The target was human leukocyte cell-derived chemotaxin-2.

Target sequence: GPWANICAGKSSNEIRTCDRHGCGQYSAQRSQRPHQGVDILCSAGSTVYAPFTGMIVGQEKPYQNKNAINNGVRISGRGFCVKMFYIKPIKYKGPIKKGEKLGTLLPLQKVYPGIQSHVHIENCDSSDPTAYL

Starting antibody Fv, numbered sequentially along each chain: VH: QVQLVQSGAEVKKPGSSVKVSCKASGYTFTNYYMSWVRQAPGQGLEYLGYIYSLDGYTNYNEKFKGRVTITADKSTSTAYMELSSLRSEDTAVYYCARDNFSYYSDYYTYVWGQGTMVTVSS VL: DVVMTQSPLSLPVTLGQPASISCRSSQSLLDIDGDDNLNWFQQRPGQSPRRLIYKASNRASGVPDRFSGSGSGTDFTLKISRVEAEDVGVYYCMQDLGNPDTFGQGTKLEIK

Predicted structure:
């Protein structure tokens, strides 16, 4: 698809399969509502890249409470708008190019023991992003 | 050529709200962040937050979260800042400012509006 | 939040003499691209602020060359080589790397 590889050391955007905490594909079952995005396999501490050229719009936090992985960003540009979770970003505003370092992946397994470590990526309108990967 | 023109001065009572407008011209409004900053009499500059005009994303200084609301109307190229539950210490000049960054440009300009005096008194 | 600390807070200067204002940040402002995300603003009496310096050392358009910025990481300096009467006002440093943006306390420059 049109998006760059998101995780350093990967040859493609590989979707999380299933583990004790759920499955990674779009609309996979969750307790309150279907999965709103896609989970891209990525090891804690790995460099995370921007999937497309655009602007880092601002911070996006997946949770209301503090925890080790409660960080992320919104990126908009080239007809795309995404939220990317579990990332410590290098900056919270300004331009970013496709494939450029966006940040580093936070340690999901400290919060969810046994989870396949990943970046969560979702469209800003909660539509299915799978075709862009 | 870039201009930010703000609404006029306001006098408000404690507990009320104020909404300041900032009309932009001379650039593509949706391509930029718009920031709000205030300055109490004889004091320094204090950042309130910003809006990304294209999609309405806002980010607020935590000190003001819950009392400040920043919005934008793309059709009129106008940003708004509303501050509620006003107190006497909210007396200040309120500025809008176009932020440095743009999708289509790396121009490093930070253009300020003329300021709007808001006085909160009984 | 990134704390910005200016010194001095009050700076009386004789016309024609140099002036120097220091700004220190609680965190490095150097980004991955090698840019220091530090700005200097001037606010003349009764006016809106204007930008003098961006990315620590780059003079904004229309700013006289007697103004210069230097420094990197956490320590930054604004210099005026020869103070003129129109330089009276308050000078602020501001960082735009961290979230939120933050300002120094300001330095009031006065003519003796």
């Amino acid at each position: 698809g049109p998006w760059a590889n998101i995780c350093a050391g990967k040859s493609s955007n590989e979707i999380r399969t299933c583990d004790r905490h759920g499955c990674g594909q779009y609309s996979a079952q969750r307790s309150q509502r279907p999965h709103q995005g896609v989970d891209i396999l990525c090891s804690a501490g790995s460099t995370v890249y921007a999937p497309f050229t655009g602007m880092i719009v601002g911070q996006e936090k997946p949770y209301q409470n503090k925890n080790a992985i409660n960080n992320g960003v919104r990126i908009s540009g080239r007809g795309f708008c995404v939220k990317m979770f579990y990332i410590k970003p290098i900056k919270y505003k300004g331009p970013i190019k496709k494939g450029e370092k966006l940040g580093t992946l936070l340690p999901l397994q400290k919060v969810y023991p046994g989870i396949q470590s990943h970046v969560h990526i979702e469209n800003c309108d909660s539509s299915d992003p799978t075709a862009y990967l | 050529q870039v201009q930010l023109v703000q609404s006029g001065a306001e006098v408000k009572k404690p507990g009320s709200s104020v909404k300041v407008s900032c009309k932009a011209s001379g650039y593509t409004f949706t391509n930029y962040y718009m920031s709000w900053v205030r300055q109490a009499p004889g004091q320094g500059l204090e950042y309130l937050g910003y809006i990304y005009s294209l999609d309405g994303y806002t980010n607020y200084n935590e000190k003001f979260k819950g009392r400040v609301t920043i919005t934008a109307d793309k059709s009129t190229s106008t940003a708004y800042m509303e501050l509620s539950s006003l107190r006497s210490e909210d007396t200040a000049v309120y500025y809008c400012a176009r932020d440095n960054f743009s999708y289509y440009s790396d121009y490093y300009t930070y253009v300020w509006g003329q300021g709007t005096m808001v006085t909160v008194s009984s | 939040d990134v704390v910005m600390t200016q010194s001095p807070l009050s700076l009386p200067v004789t016309l024609g003499q140099p002036a120097s204002i220091s700004c220190r940040s609680s965190q490095s402002l150097l980004d991955i691209d090698g840019d220091d995300n530090l700005n200097w603003f001037q606010q003349r009496p009764g006016q809106s602020p204007r930008r003098l310096i961006y990315k620590a050392s780059n003079r904004a358009s229309g700013v006289p060359d007697r103004f210069s910025g230097s420094g990197s990481g956490t320590d930054f300096t604004l210099k005026i080589s020869r103070v003129e009467a129109e330089d009276v006002g308050v000078y602020y440093c501001m960082q735009d790397l961290g979230n939120p943006d933050t300002f120094g306390q300001g330095t009031k420059l006065e003519i003796k």

Every structure and every effect on binding described here came from computation, not from measurement.

The first design carried heavy Y103→L + light I32→L + light N37→Y. In the starting antibody, heavy Y103 in CDR-H3 lay against target G54 and M55 and hydrogen-bonded to target R78. In CDR-L1, light I32 touched target I90 and K101, while light N37 had no steady partner. By the model, this design was more likely to bind, and it became the parent. Heavy L103 kept only target M55, and light L32 only target K101. Light Y37 now packed against target K91 and hydrogen-bonded to it, light L97 met the same lysine, and heavy D106 reached target P95. The added contact around target K91 may have helped, but the three mutations were not separated.

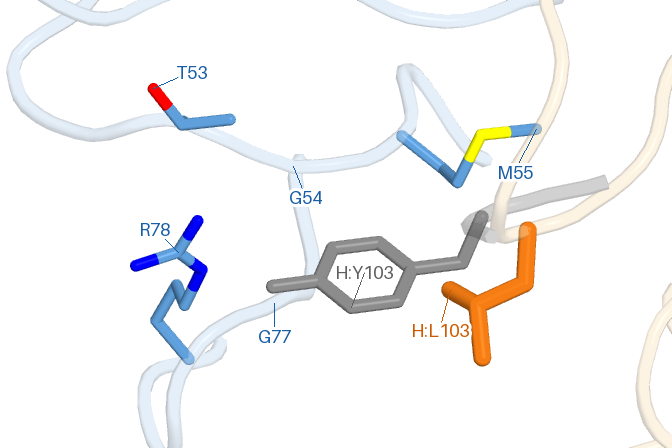
Heavy Y103→L beside target G54, M55 and R78, with the old side chain gray, the new one orange and target residues blue. In every panel, a dashed line is a polar contact in that particular model; the description keeps to bonds found in a majority of the models.

Heavy L103→K put a charge where leucine had rested on target M55. The model found binding about as likely as before, so the parent was kept. The lysine only grazed target M55 and P95. Elsewhere, light Y37 let go of target K91, while heavy D99 packed against target K93 and light L32 against target I90. These changes may have offset one another, and a flexible lysine could probably leave its charge in solvent.

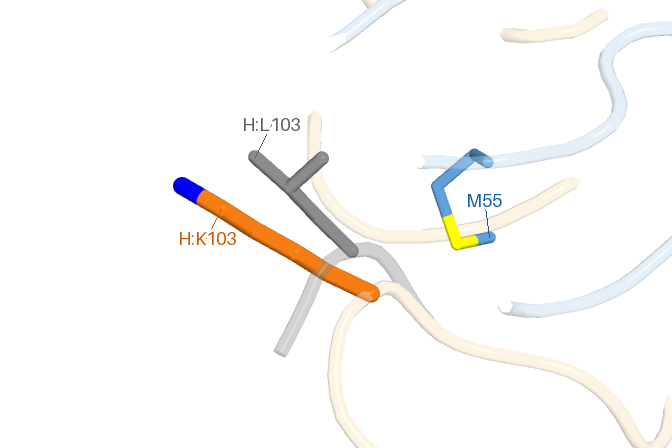
Heavy L103→K next to target M55.

Light Y37→D replaced the tyrosine that lay along target K91 and hydrogen-bonded to it. The predicted likelihood of binding hardly moved, and tyrosine stayed in the parent. Despite its complementary charge, the short aspartate found no lasting contact, and light L97 also left target K91. Packing appeared between heavy Y33 and target G94, heavy L103 and target G54, and light L32 and target I90. Either these compensated or the tyrosine had contributed little.

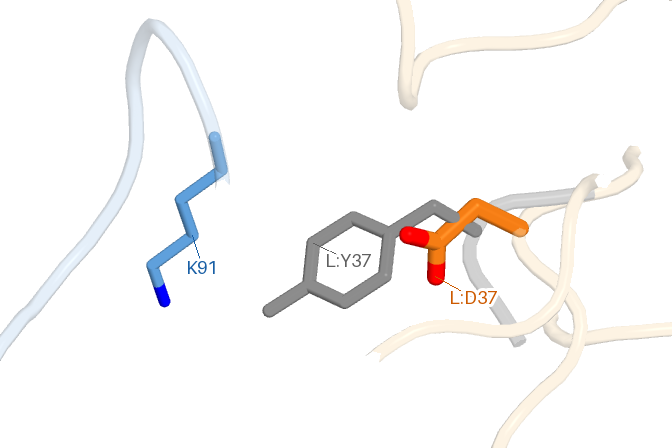
Light Y37→D with target K91.

The next design combined heavy D99→Q + light L32→G. Heavy D99 in CDR-H3 had formed a salt bridge with target K93, and light L32 had leaned on target K101. This pair was far more likely to bind, by the model, and was carried forward as the parent. Heavy Q99 held target K93 through a hydrogen bond, and light G32 just brushed target I90. The neighboring packing shifted: heavy F101 left target K93 and took over target M55 from heavy Y33, while heavy L103 gained target G54 and P95. Light D101 already offered target K93 a counter-charge, so a neutral amide may have been cheaper to bury than a second carboxylate. Removing the leucine could equally have let CDR-L1 settle, and neither mutation could be credited alone.

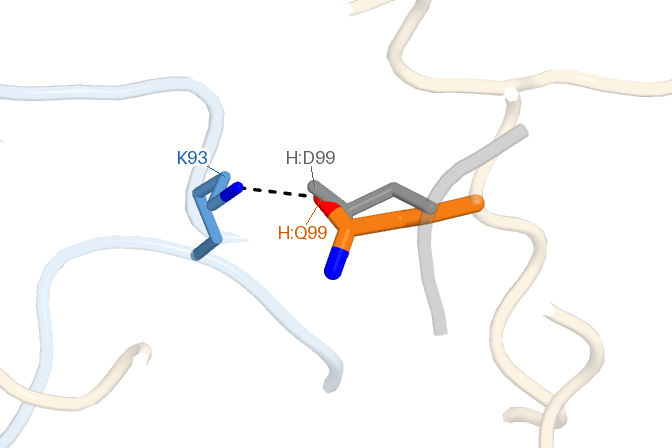
Heavy D99→Q with target K93.

Heavy Y33→K + heavy Y52→R exchanged two rings for positive charges. Heavy Y33 in CDR-H1 had hydrogen-bonded to the backbone of target I56 and G94 and packed against target V57 and K93. Heavy Y52 in CDR-H2 had also touched target V57. Binding became far less likely in the model, and both mutations were dropped. The antibody could not be placed with confidence, so its new contacts were unreliable. Losing aromatic cover over target V57 and bringing positive charge toward target K93 were both plausible causes.

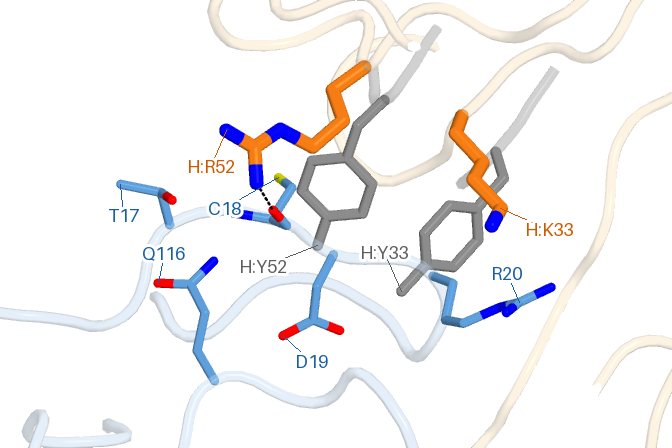
Heavy Y33→K + heavy Y52→R, with the parent laid onto the new pose, near target T17, C18, D19, R20 and Q116.

Heavy Y57→F removed the hydroxyl from a CDR-H2 tyrosine that covered target V57, G58 and R74 and hydrogen-bonded to the backbone of target Q59. The model rated it about as likely to bind as the parent, which was retained. Phenylalanine lost the hydrogen bond but preserved the packing, suggesting that the ring mattered more than its hydroxyl.

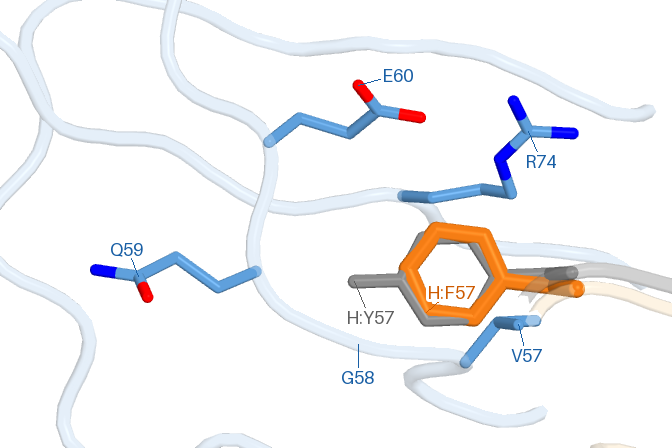
Heavy Y57→F among target V57, G58, Q59, E60 and R74.

Another design brought together heavy Y33→W + heavy Y50→Q + light G32→M. Both tyrosines had packed against target K93 and bonded to the target backbone, heavy Y33 at I56 and G94, and heavy Y50 of CDR-H2 at V57. Light G32 had only skimmed target I90. By the model, the result was much less likely to bind, and the parent stood. No dependable binding arrangement emerged. Tryptophan may have been too bulky, and glutamine too short, to reproduce the tyrosines' backbone bonds, although a cost from the methionine could not be excluded.

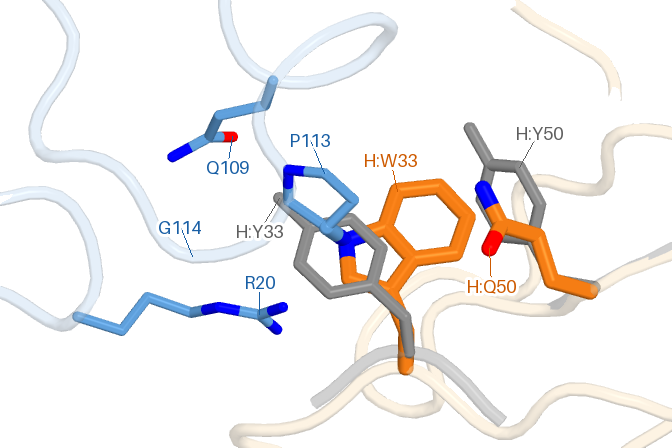
Heavy Y33→W + heavy Y50→Q, with the parent overlaid on the new pose, near target R20, Q109, P113 and G114.

Heavy Y57→Q + light D33→L changed the ring lying on target V57, G58 and R74, along with a CDR-L1 aspartate close to the like-charged target E100. The predicted chance of binding fell sharply, and the pair was discarded. The position of the antibody was too uncertain to interpret. Any relief of charge repulsion was apparently outweighed, perhaps by loss of the ring, though this design did not isolate either mutation.

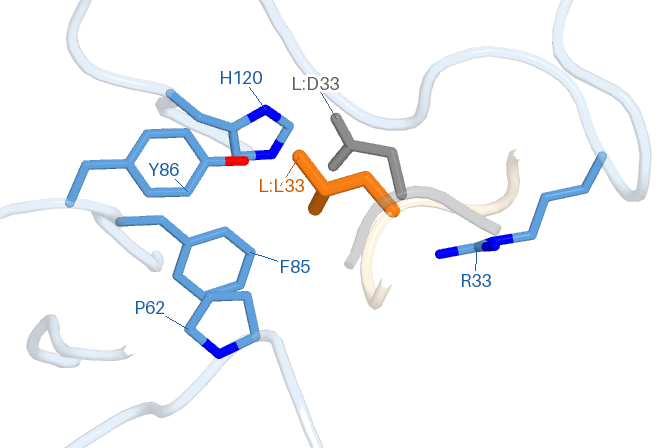
Light D33→L, with the parent superimposed on the new pose, near target R33, P62, F85, Y86 and H120.

In CDR-L3, light N99→D altered a residue that hydrogen-bonded to target Q59 and packed against target Y92. Binding was about equally likely by the model, and the mutation was not kept. Aspartate stayed against target Y92 without the hydrogen bond, while heavy Y33, Y52 and Y104 picked up target G94, M55 and T53, respectively. The bond to target Q59 therefore seemed dispensable or easily compensated.

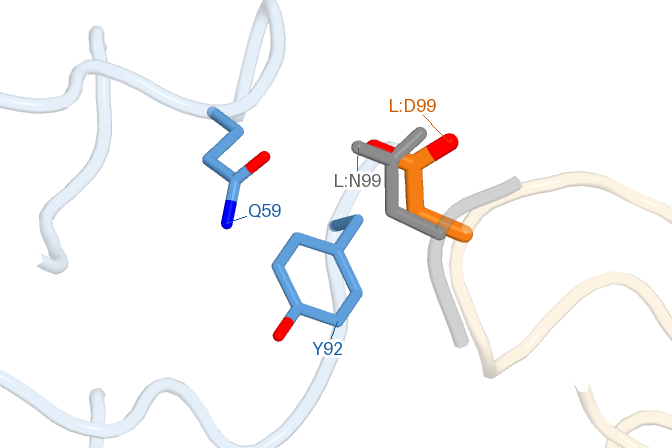
Light N99→D with target Q59 and Y92.

Light L97→V shortened a CDR-L3 side chain that rested against target K91. The model judged this design more likely to bind, and it became the parent. Valine kept that packing, and its backbone now hydrogen-bonded to the backbone of target Y92. The smaller, beta-branched side chain probably let the loop approach more closely, or favored the extended shape that suits main-chain pairing.

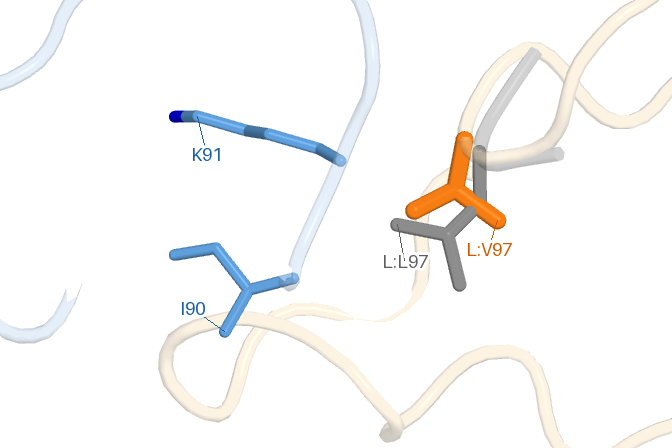
Light L97→V beside target I90 and K91.

Heavy Y57→H put a smaller, more polar ring in place of the tyrosine spanning target V57, G58, Q59 and R74. This made binding less likely, by the model, so tyrosine remained. Histidine preserved the packing and the backbone bond to target Q59, touched target E60 and hydrogen-bonded to target R74. Further polar contacts appeared, including a salt bridge from heavy E62 to target K61. The contacts did not explain the decline. One possibility was that this patch preferred a larger, more hydrophobic ring.

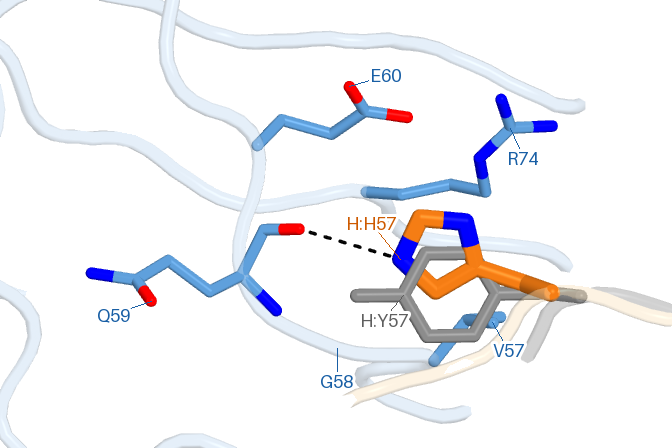
Heavy Y57→H among target V57, G58, Q59, E60 and R74.

Heavy Q99→D + light D33→M came next. Heavy Q99 had hydrogen-bonded to target K93, whereas light D33 had no consistent contact in this parent. The design was less likely to bind in the model and was set aside. Heavy D99 restored the salt bridge to target K93, and light M33 made only glancing contact with target I90 and E100. Heavy F101 moved back onto target K93 and off target M55 and P95. Heavy D55 lost its salt bridge to target R74, while heavy D106 gained one to target K91. The partial reversal of the earlier repacking suggested that glutamine suited heavy position 99 better, but again a second mutation clouded the comparison.

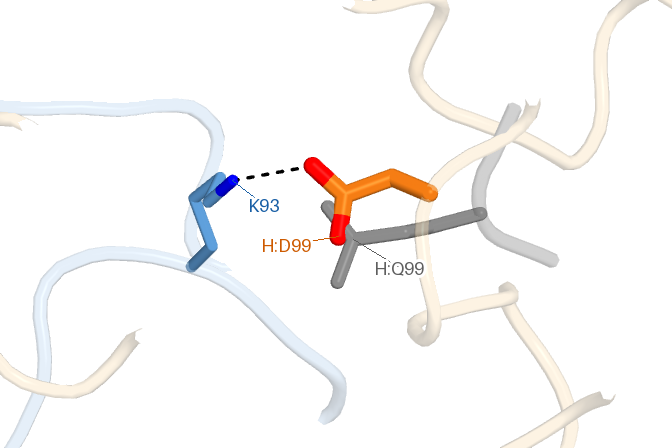
Heavy Q99→D with target K93.

Heavy Y57→N substituted a small amide for the ring over target V57, G58 and R74. The model made binding far less likely, and the parent was unchanged. No trustworthy pose was found. Since this was a single mutation, it pointed directly to the tyrosine, whose broad, flat surface asparagine presumably could not replace.

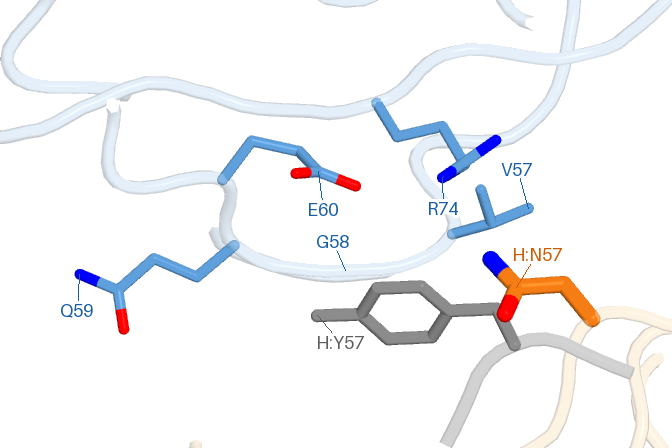
Heavy Y57→N with target V57, G58, Q59, E60 and R74.

Heavy Y57→S offered a hydroxyl on a short side chain, where tyrosine had covered the same patch and reached the backbone of target Q59. It too was much less likely to bind, by the model, and was not adopted. The placement of the antibody was again uncertain. Serine was probably too small either to pack across the patch or to reach that backbone, consistent with a need for the ring.

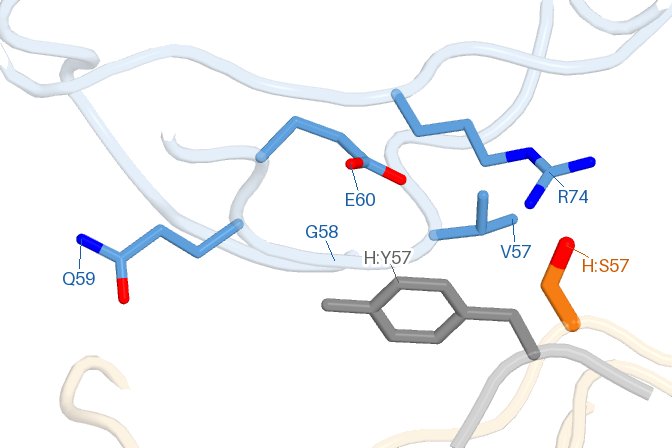
Heavy Y57→S with target V57, G58, Q59, E60 and R74.

Heavy F101→Y + light D33→N added a hydroxyl to the CDR-H3 ring lying on target M55, G94 and P95, and neutralized an aspartate with no regular partner. The modelled likelihood of binding was essentially unchanged, and the parent was kept. Heavy Y101 packed as phenylalanine had. Light N33 hydrogen-bonded to target E100 and the backbone of target K101, but the backbone bond between light V97 and target Y92 disappeared. The gain in one light-chain loop may have been cancelled by the loss in the other.

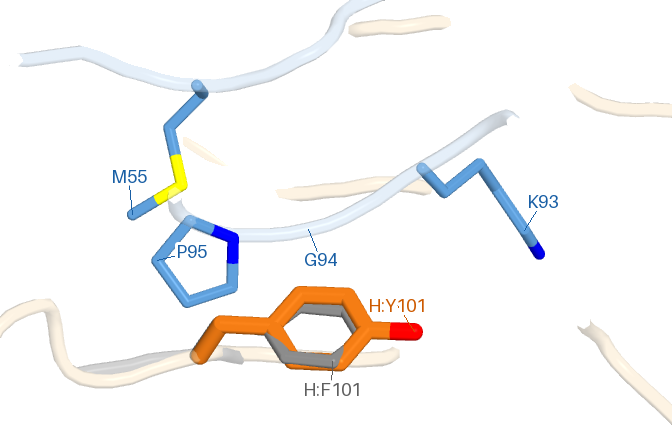
Heavy F101→Y among target M55, K93, G94 and P95.

The best design overall carried heavy D99→Q + heavy Y103→L + light I32→G + light N37→Y + light L97→V. By the model, it was far more likely to bind than the starting antibody, and its interface was predicted with confidence.

Final sequence: VH: QVQLVQSGAEVKKPGSSVKVSCKASGYTFTNYYMSWVRQAPGQGLEYLGYIYSLDGYTNYNEKFKGRVTITADKSTSTAYMELSSLRSEDTAVYYCARQNFSLYSDYYTYVWGQGTMVTVSS VL: DVVMTQSPLSLPVTLGQPASISCRSSQSLLDGDGDDYLNWFQQRPGQSPRRLIYKASNRASGVPDRFSGSGSGTDFTLKISRVEAEDVGVYYCMQDVGNPDTFGQGTKLEIK

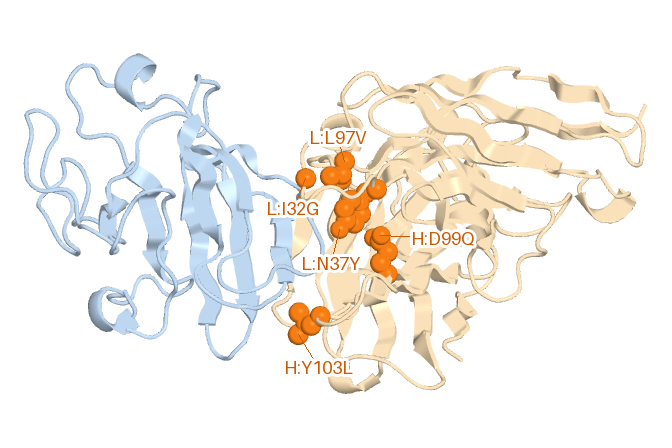
The whole final complex, with the target pale blue, the antibody pale orange and the side chains that differ from the start as orange spheres.

Against this target, the predictions favored aromatic side chains over the strand from target M55 to Q59 and the loop around target K93. The clearest case was heavy position 57, where tyrosine or phenylalanine served, histidine did less well, and small polar residues did far worse. Tyrosines at heavy 33, 50 and 52 also appeared worth preserving, the first two for their bonds to the target backbone, although they were changed only in combinations. Heavy 101 covered target M55, G94 and P95 with either phenylalanine or tyrosine.

Around those rings, the favored design met target K93 with a neutral glutamine at heavy 99 and an aspartate at light 101, and had glycine at light 32, whose benefit was never separated from the glutamine's. Valine was preferred to leucine at light 97, apparently for backbone pairing with target Y92. Heavy D55 and Y104 engaged target R74 and R78 but, like light D101, were never varied. Heavy 103, light 37 and light 99 each tolerated a charged replacement. The predictions argued chiefly against trading the central tyrosines for charged or small polar residues, and against assuming that extra hydrogen bonds or salt bridges would make binding more likely.